# Substitutions in a minibinder against tetratricopeptide repeat domain 32

Target sequence: MAVPRGRERGESPAALAMAQARFARGDFTEARELYSAFIGQCASHRSKCSPEDLATAYNNRGQTKYFSVDFYEAMDDYTSAIEILPNFEVPYYNRGLIRYRLGKVVWFFTFLFFV

Starting binder sequence: SSRRALAALFQRLLDAAQEEQLRLEAAEFRARRRRGESIDDILDEEARSEARFDRLMGQLIEAFRRDDPEGVLRILEPFPRARRVFLEYLEEQR

Computed backbone of the complex, before any changes:
Amino acid sequence: MAVPRGRERGESPAALAMAQARFARGDFTEARELYSAFIGQCASHRSKCSPEDLATAYNNRGQTKYFSVDFYEAMDDYTSAIEILPNFEVPYYNRGLIRYRLGKVVWFFTFLFFV
Amino acid sequence: SSRRALAALFQRLLDAAQEEQLRLEAAEFRARRRRGESIDDILDEEARSEARFDRLMGQLIEAFRRDDPEGVLRILEPFPRARRVFLEYLEEQR
């Protein structure tokens, strides 16, 4: 069973490192809040965040939403990561995983109804 | 073949086909980006690819409803691992 892929950088800002540590422990709610705070700081234009860090934050926040079964919100975050760092395929793979898993529920119910 | 056994088989086929399709789409993403295709164009083609996959899955369900193993094999042609799962199932039924 394929699972979503994270993005990790060794020189991440402290806020990202903290969020990633929370994620690794399975504290998805707190990790999501920390990723959201980082993203908000980047939007202010006063924060010094690279496109790589911002794409990482979006992709990894999407992972927190995936494990919380907030699939459409996760897809939005993955799409944002793609738009920021367009040659990196990890969030594209993760977005595709959601699309096909959502379809699996529909097709399983369809099978049960018609067969 | 109980209904439970058929549902379990369908689940295995669906899992394999979805995984195969996802791997293909991810590999194509990199190739298309290297060729300079825009993200918007790639996402538009992804939607069409998903629609085609959905049509195949609908056809697959109909083939199961009709008890048409030849139809199942034909529909699974693009999905070698899923096709192999079904062939093994057919061999077990003999």

The target is tetratricopeptide repeat domain 32 from jawed vertebrates (Gnathostomata), possibly a single domain of the protein, and the binder is a 94-residue minibinder. The site is mostly helical. At one end lie the target's Ile82, Pro86, Glu89, Tyr92 and Tyr93; in the middle, Arg95, Arg99, Tyr100 and Lys104; and at the other end, an aromatic stretch including Trp107, Phe108 and Phe111. The binder lays its first two helices along this surface.

All structures here are computer models, and every binding outcome is a prediction drawn from them, with nothing measured. Each round starts from the running best and is compared with it.

## Round 1: Ala26 to Leu

Ala26, in the binder's first helix, only grazes the target's Tyr92 and Tyr93. With Leu here, the design is predicted to bind better and becomes the running best.

Leu26 packs against the target's Glu89. The longer nonpolar side chain probably fills space that a methyl group leaves open, while still suiting a helix.

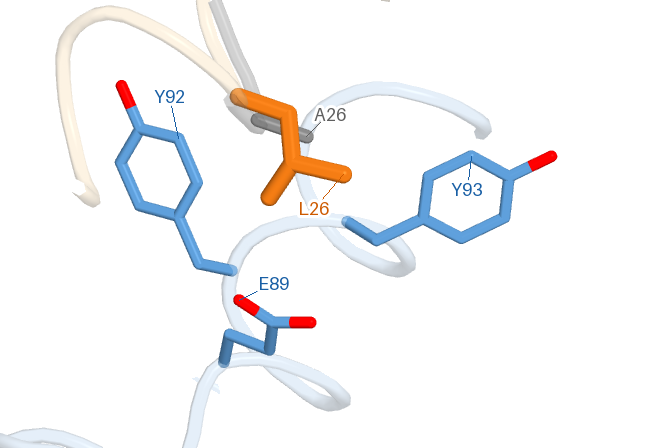
Binder Ala26 to Leu beside target Glu89, Tyr92 and Tyr93, with the old side chain gray, the new one orange and target residues blue. Here and below, any dashes link polar atoms that lie close in one sampled model; the text counts only contacts that most of the models share.

## Round 2: Arg4 to Glu

Arg4, near the start of the first helix, has no lasting contact with the target. The variant scores about level with the running best and is not kept.

Glu4 is equally detached, which likely explains why reversing the charge matters so little. Elsewhere, binder Gln18 gains a hydrogen bond to the backbone of target Tyr100 and Leu22 packs on its side chain, without evident benefit.

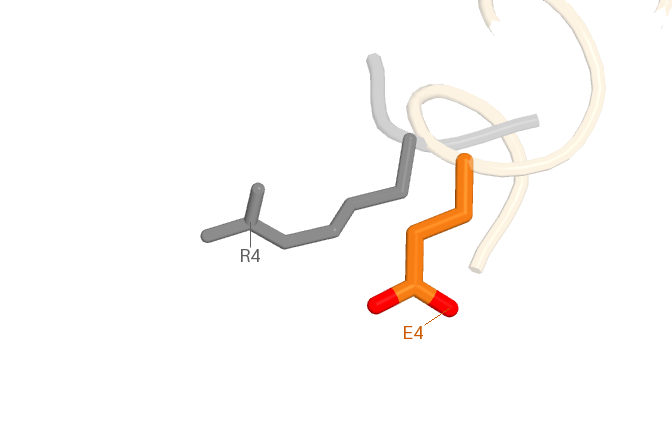
Binder Arg4 to Glu, with no target residue near enough to draw.

## Round 3: Phe10 to Leu and Arg33 to Phe

Both positions are in the first helix. Phe10 rests against the target's Trp107 and Phe111, while Arg33 packs on Pro86 and hydrogen-bonds to Asn87. This variant is expected to be a far weaker binder and is dropped.

The model cannot place it reliably on the target. Losing a ring from the aromatic cluster could be responsible, as could losing a polar contact at the opposite end; the paired change cannot separate them.

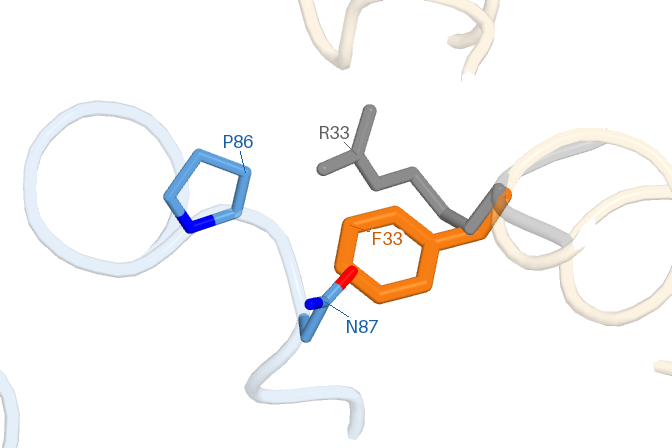
Binder Arg33 to Phe near target Pro86 and Asn87, with the variant laid onto the earlier design's pose.

## Round 4: Arg65 to Gln

Arg65, in the second helix, lies against the target's Phe114. Predicted binding is essentially unchanged with Gln, so the running best stands.

Gln65 keeps that packing and adds a hydrogen bond to the Phe114 backbone. Binder Gln18, Gln21 and Glu25 gain contacts with target Tyr100, while Arg33 loses its bond to target Asn87. This edge position seems not to need a positive charge.

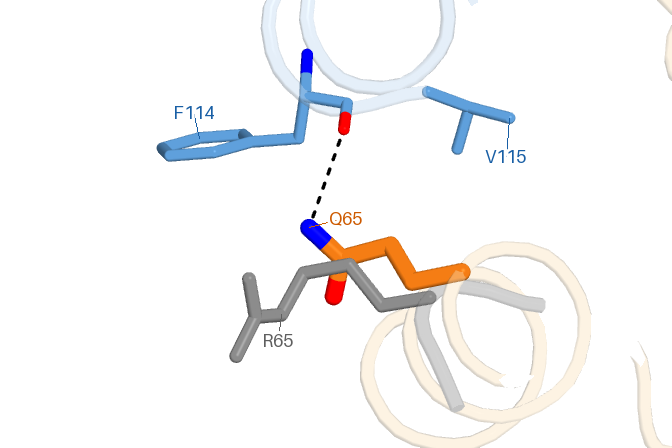
Binder Arg65 to Gln beside target Phe114 and Val115.

## Round 5: Phe10 to Ile

Phe10, which packs on the target's Trp107 and Phe111, now changes alone. The design scores far below the running best and is discarded.

No dependable bound arrangement emerges. Ile is hydrophobic but smaller and branched near the backbone, so it probably cannot replace a flat ring among aromatic neighbors. This makes Leu10 a plausible suspect in round 3, though it does not clear Phe33.

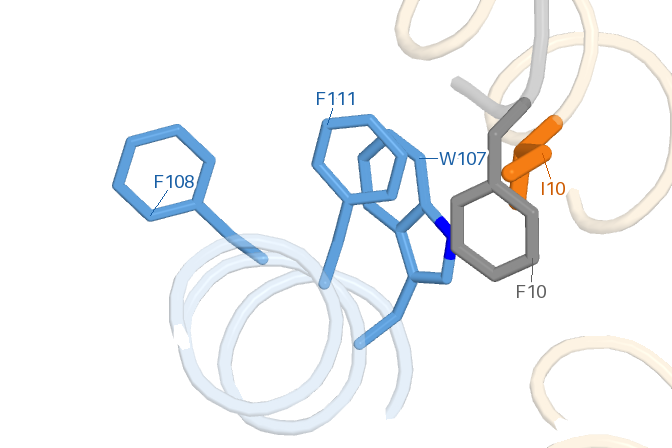
Binder Phe10 to Ile beside target Trp107, Phe108 and Phe111.

## Round 6: Gln11 to Met

Gln11, in the first helix, leans on the target's Phe108. The Met variant is predicted to bind about as well, and Gln stays.

Met11 touches both Phe108 and Lys104 of the target, while binder Asp54 loses its hydrogen bond to Trp107. A flexible, uncharged side chain appears acceptable here, but the extra nonpolar contact brings no net gain.

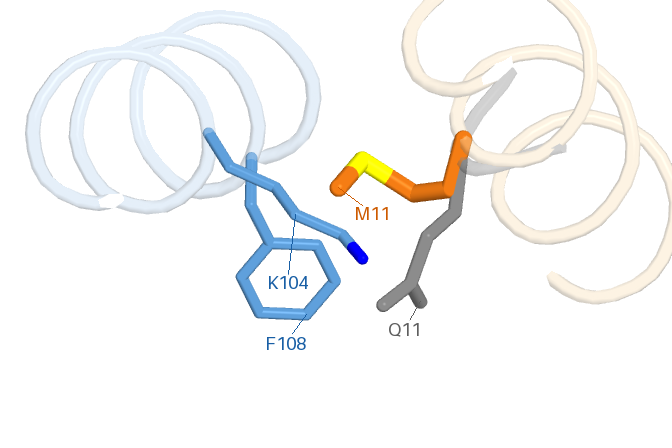
Binder Gln11 to Met beside target Lys104 and Phe108.

## Round 7: Gln11 to Asp

The same Gln11, in contact with target Phe108, becomes Asp. The design is predicted to bind far worse and is set aside.

Its position on the target is too uncertain to read contacts from. Although target Lys104 is nearby, a carboxylate may be costly to bury against Phe108 and could repel the binder's own Asp15, one turn away. Asp also tends to destabilize the middle of a helix.

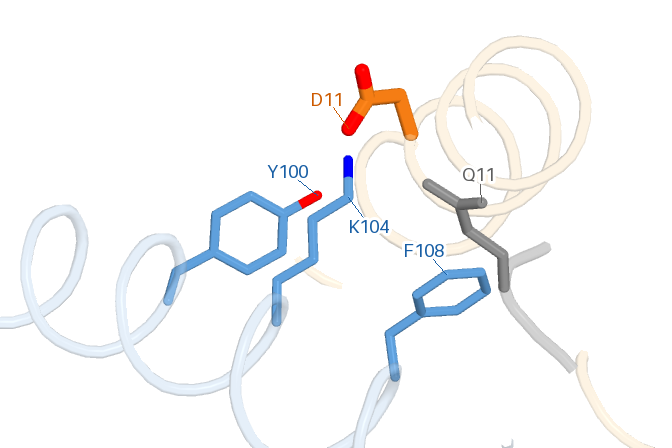
Binder Gln11 to Asp near target Tyr100, Lys104 and Phe108, with the variant laid onto the earlier design's pose.

## Round 8: Asp54 to Glu

Asp54, in the second helix, packs on the target's Trp107 and hydrogen-bonds to it. The variant scores roughly the same as the running best, which is retained.

Glu54 preserves the packing but not the hydrogen bond. As in round 6, that bond appears dispensable.

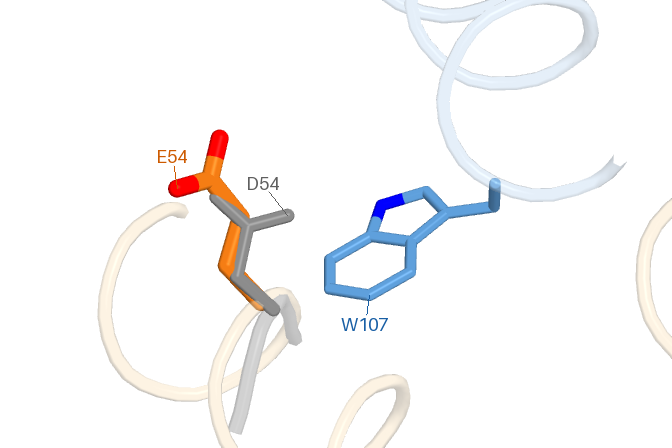
Binder Asp54 to Glu beside target Trp107.

## Round 9: Gln11 to Ser and Tyr89 to Trp

Gln11 touches the target's Phe108, whereas the binder's Tyr89, in its fourth helix, makes no consistent target contact. Together the substitutions score above the running best, and both are carried forward.

Ser11 still meets Phe108 and now hydrogen-bonds to target Lys104. Binder Asp15 gains packing on Lys104, and Gln18 bonds to the backbone of target Tyr100. A neutral hydroxyl may engage the lysine without the cost of a charge. Trp89 stays off the interface but could affect the binder's fold, so neither change can be credited alone.

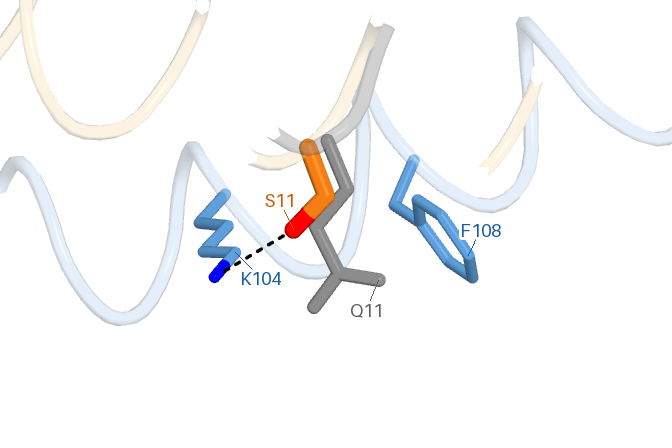
Binder Gln11 to Ser beside target Lys104 and Phe108.

## Round 10: Phe29 to Asn

Phe29, late in the first helix, packs against the target's Glu89 and Tyr92. The Asn variant is expected to be a stronger binder and takes over as the running best.

Asn29 touches only Tyr92. Binder Arg33 now also packs on Tyr92 and Leu6 reaches target Phe111, while Glu46 loses its contacts with Tyr92 and its packing on target Arg99. A smaller polar residue may suit the neighborhood of charged Glu89 and leave room for Arg33, though these mixed changes do not fully explain the gain.

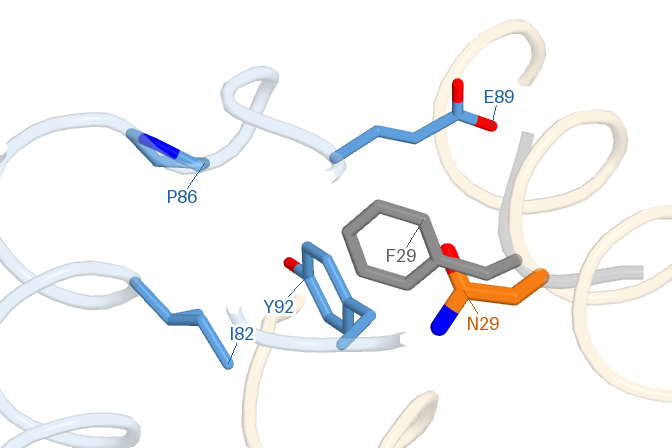
Binder Phe29 to Asn near target Ile82, Pro86, Glu89 and Tyr92.

## Round 11: Arg4 to Glu and Val72 to Ile

Neither Arg4 in the first helix nor Val72 in the third stays in touch with the target. Predicted binding hardly moves, and neither substitution is kept.

Both new residues remain off the interface. The result agrees with round 2 and suggests that the fold accommodates the slightly larger Ile72.

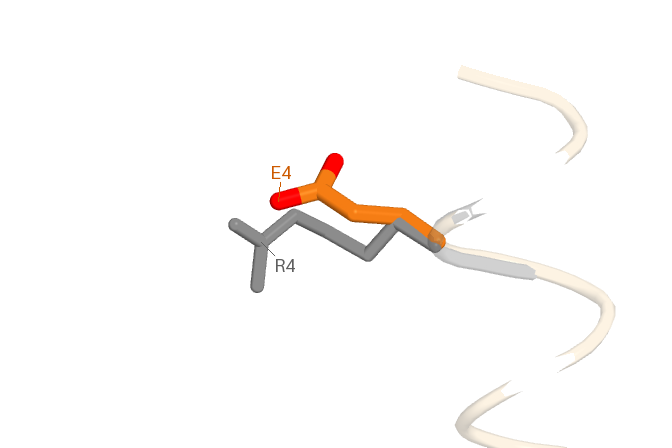
Binder Arg4 to Glu, with no target residue within drawing distance.

## Round 12: Ile39 to Val

Ile39, early in the second helix, sits against the target's Ile82 and Pro86. With Val, the design scores on a par with the running best and is not adopted.

Val39 reaches the same partners. This small hydrophobic patch seems equally well served by either branched side chain.

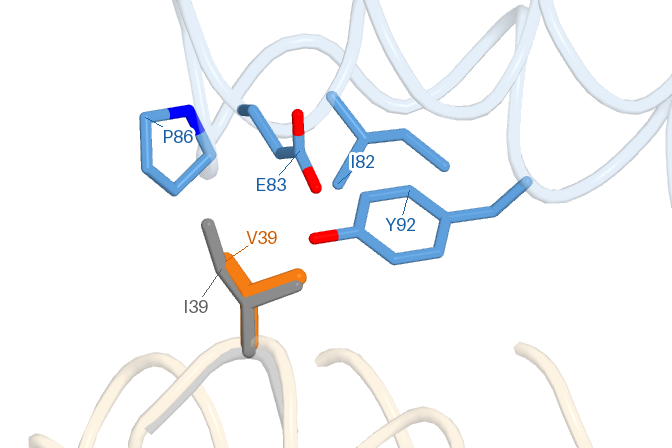
Binder Ile39 to Val near target Ile82, Glu83, Pro86 and Tyr92.

## Round 13: Gly58 to Glu

Gly58, in the second helix, just brushes the target's Trp107. The variant is expected to be neither stronger nor weaker as a binder, so Gly remains.

Glu58 packs on Trp107, and binder Ile39 picks up contact with target Glu83. There appears to be room for a side chain here, but filling it with Glu adds little.

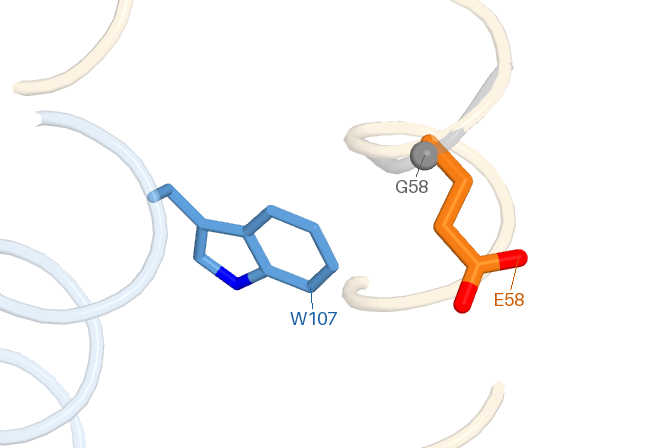
Binder Gly58 to Glu beside target Trp107.

## Round 14: Leu43 to Asp

Leu43, in the second helix, packs on the target's Tyr92 and Arg95. The Asp design is predicted to bind worse, leaving the running best in place.

Asp43 forms a salt bridge with Arg95 but no longer covers Tyr92. Binder Asn29 also loses touch with that ring, while Glu46 regains packing on target Arg99. The new charge pair probably fails to repay the lost hydrophobic contact.

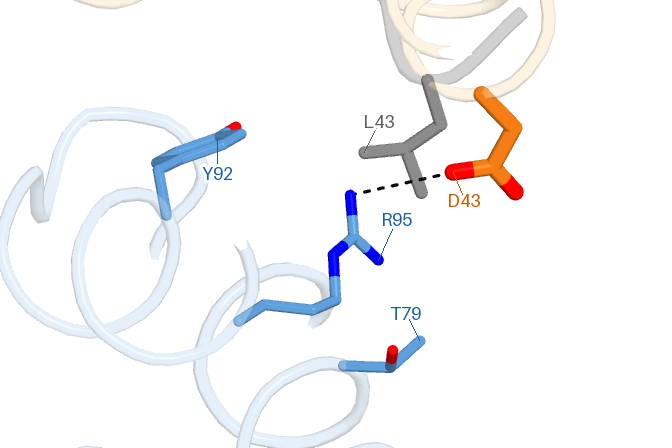
Binder Leu43 to Asp near target Thr79, Tyr92 and Arg95.

## Round 15: Phe53 to Pro

Phe53, midway along the second helix, packs against the target's Tyr100. This variant scores far below the running best and is not carried forward.

Pro53 contacts target Trp107 instead, and the first helix's contacts shift too. Binder Phe10 leaves Trp107, Ser11 leaves Phe108, and Gln18 loses its bond to the Tyr100 backbone, although Leu22, Leu26 and Arg33 gain contacts. Proline lacks the backbone NH that a helix needs, so distortion likely compounds the loss of the ring.

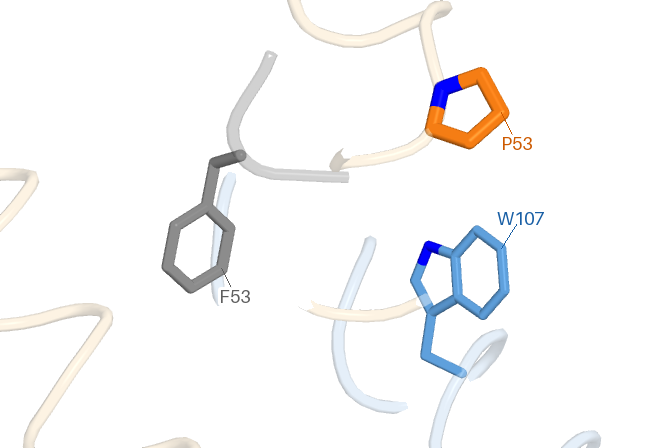
Binder Phe53 to Pro near target Trp107, with the old binder laid onto the new pose.

## Round 16: Leu22 to Ile and Leu26 to Phe

In the first helix, Leu22 lies on the target's Tyr93, Gly96 and Tyr100, and Leu26 by now packs on Tyr92 and Tyr93. The pair yields what is expected to be a weaker binder, so both leucines stay.

Ile22 keeps the same partners, while Phe26 trades Tyr92 for Glu89. Binder Leu6 loses contact with target Phe111, and Gln21 and Glu25 lose packing and a hydrogen bond, respectively, with Tyr100. Either the branching of Ile or the bulk of Phe could be unseating the helix.

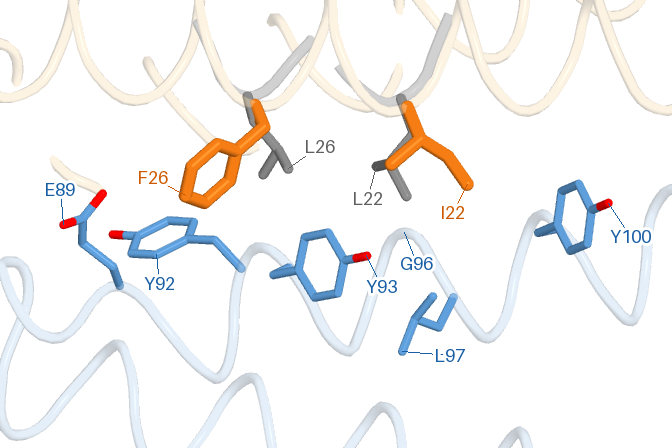
Binder Leu22 to Ile and Leu26 to Phe near target Glu89, Tyr92, Tyr93, Gly96, Leu97 and Tyr100.

## The resulting design and what the target favors

The best design overall comes from round 10 and carries Gln11 to Ser, Ala26 to Leu, Phe29 to Asn and Tyr89 to Trp. It is predicted to bind far better than the starting design, and its interface is modeled with confidence.

Final binder sequence: SSRRALAALFSRLLDAAQEEQLRLELAENRARRRRGESIDDILDEEARSEARFDRLMGQLIEAFRRDDPEGVLRILEPFPRARRVFLEWLEEQR

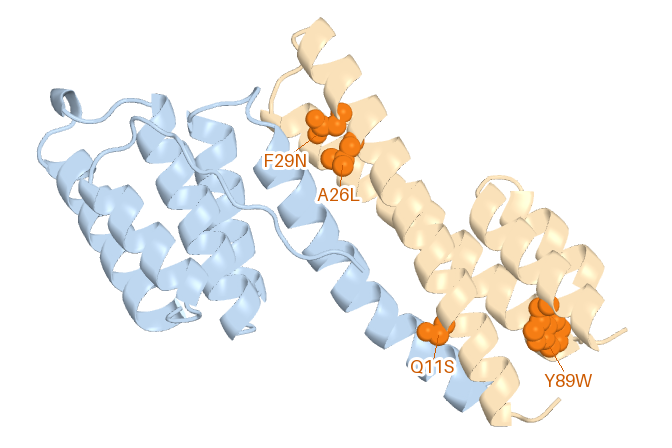
The whole final complex, with the target pale blue, the binder pale orange and side chains that differ from the start as orange spheres.

At the target's aromatic end, the predictions favor keeping binder Phe10 against Trp107, Phe108 and Phe111. Binder Met57, Ile61 and Phe64 extend this nonpolar surface, though they are untested. Position 11 takes uncharged side chains, with Ser favored in combination with Trp89.

In the middle, the models favor an intact helix with Phe53 on target Tyr100. Binder Asp15 pairs with target Lys104, and Glu25, Glu46 and Glu50 meet the charges of Arg95 and Arg99; these acidic positions are also untested.

Around the target's Tyr92 and Tyr93, the predictions favor leucines at binder positions 22, 26 and 43, the smaller, polar Asn at 29, and Ile or Val at 39. They are largely indifferent to the changes tried at 4, 54, 58, 65 and 72. They argue against Ile at 10, Asp at 11 or 43, Pro at 53, and the pairings of Leu10 with Phe33 and Ile22 with Phe26.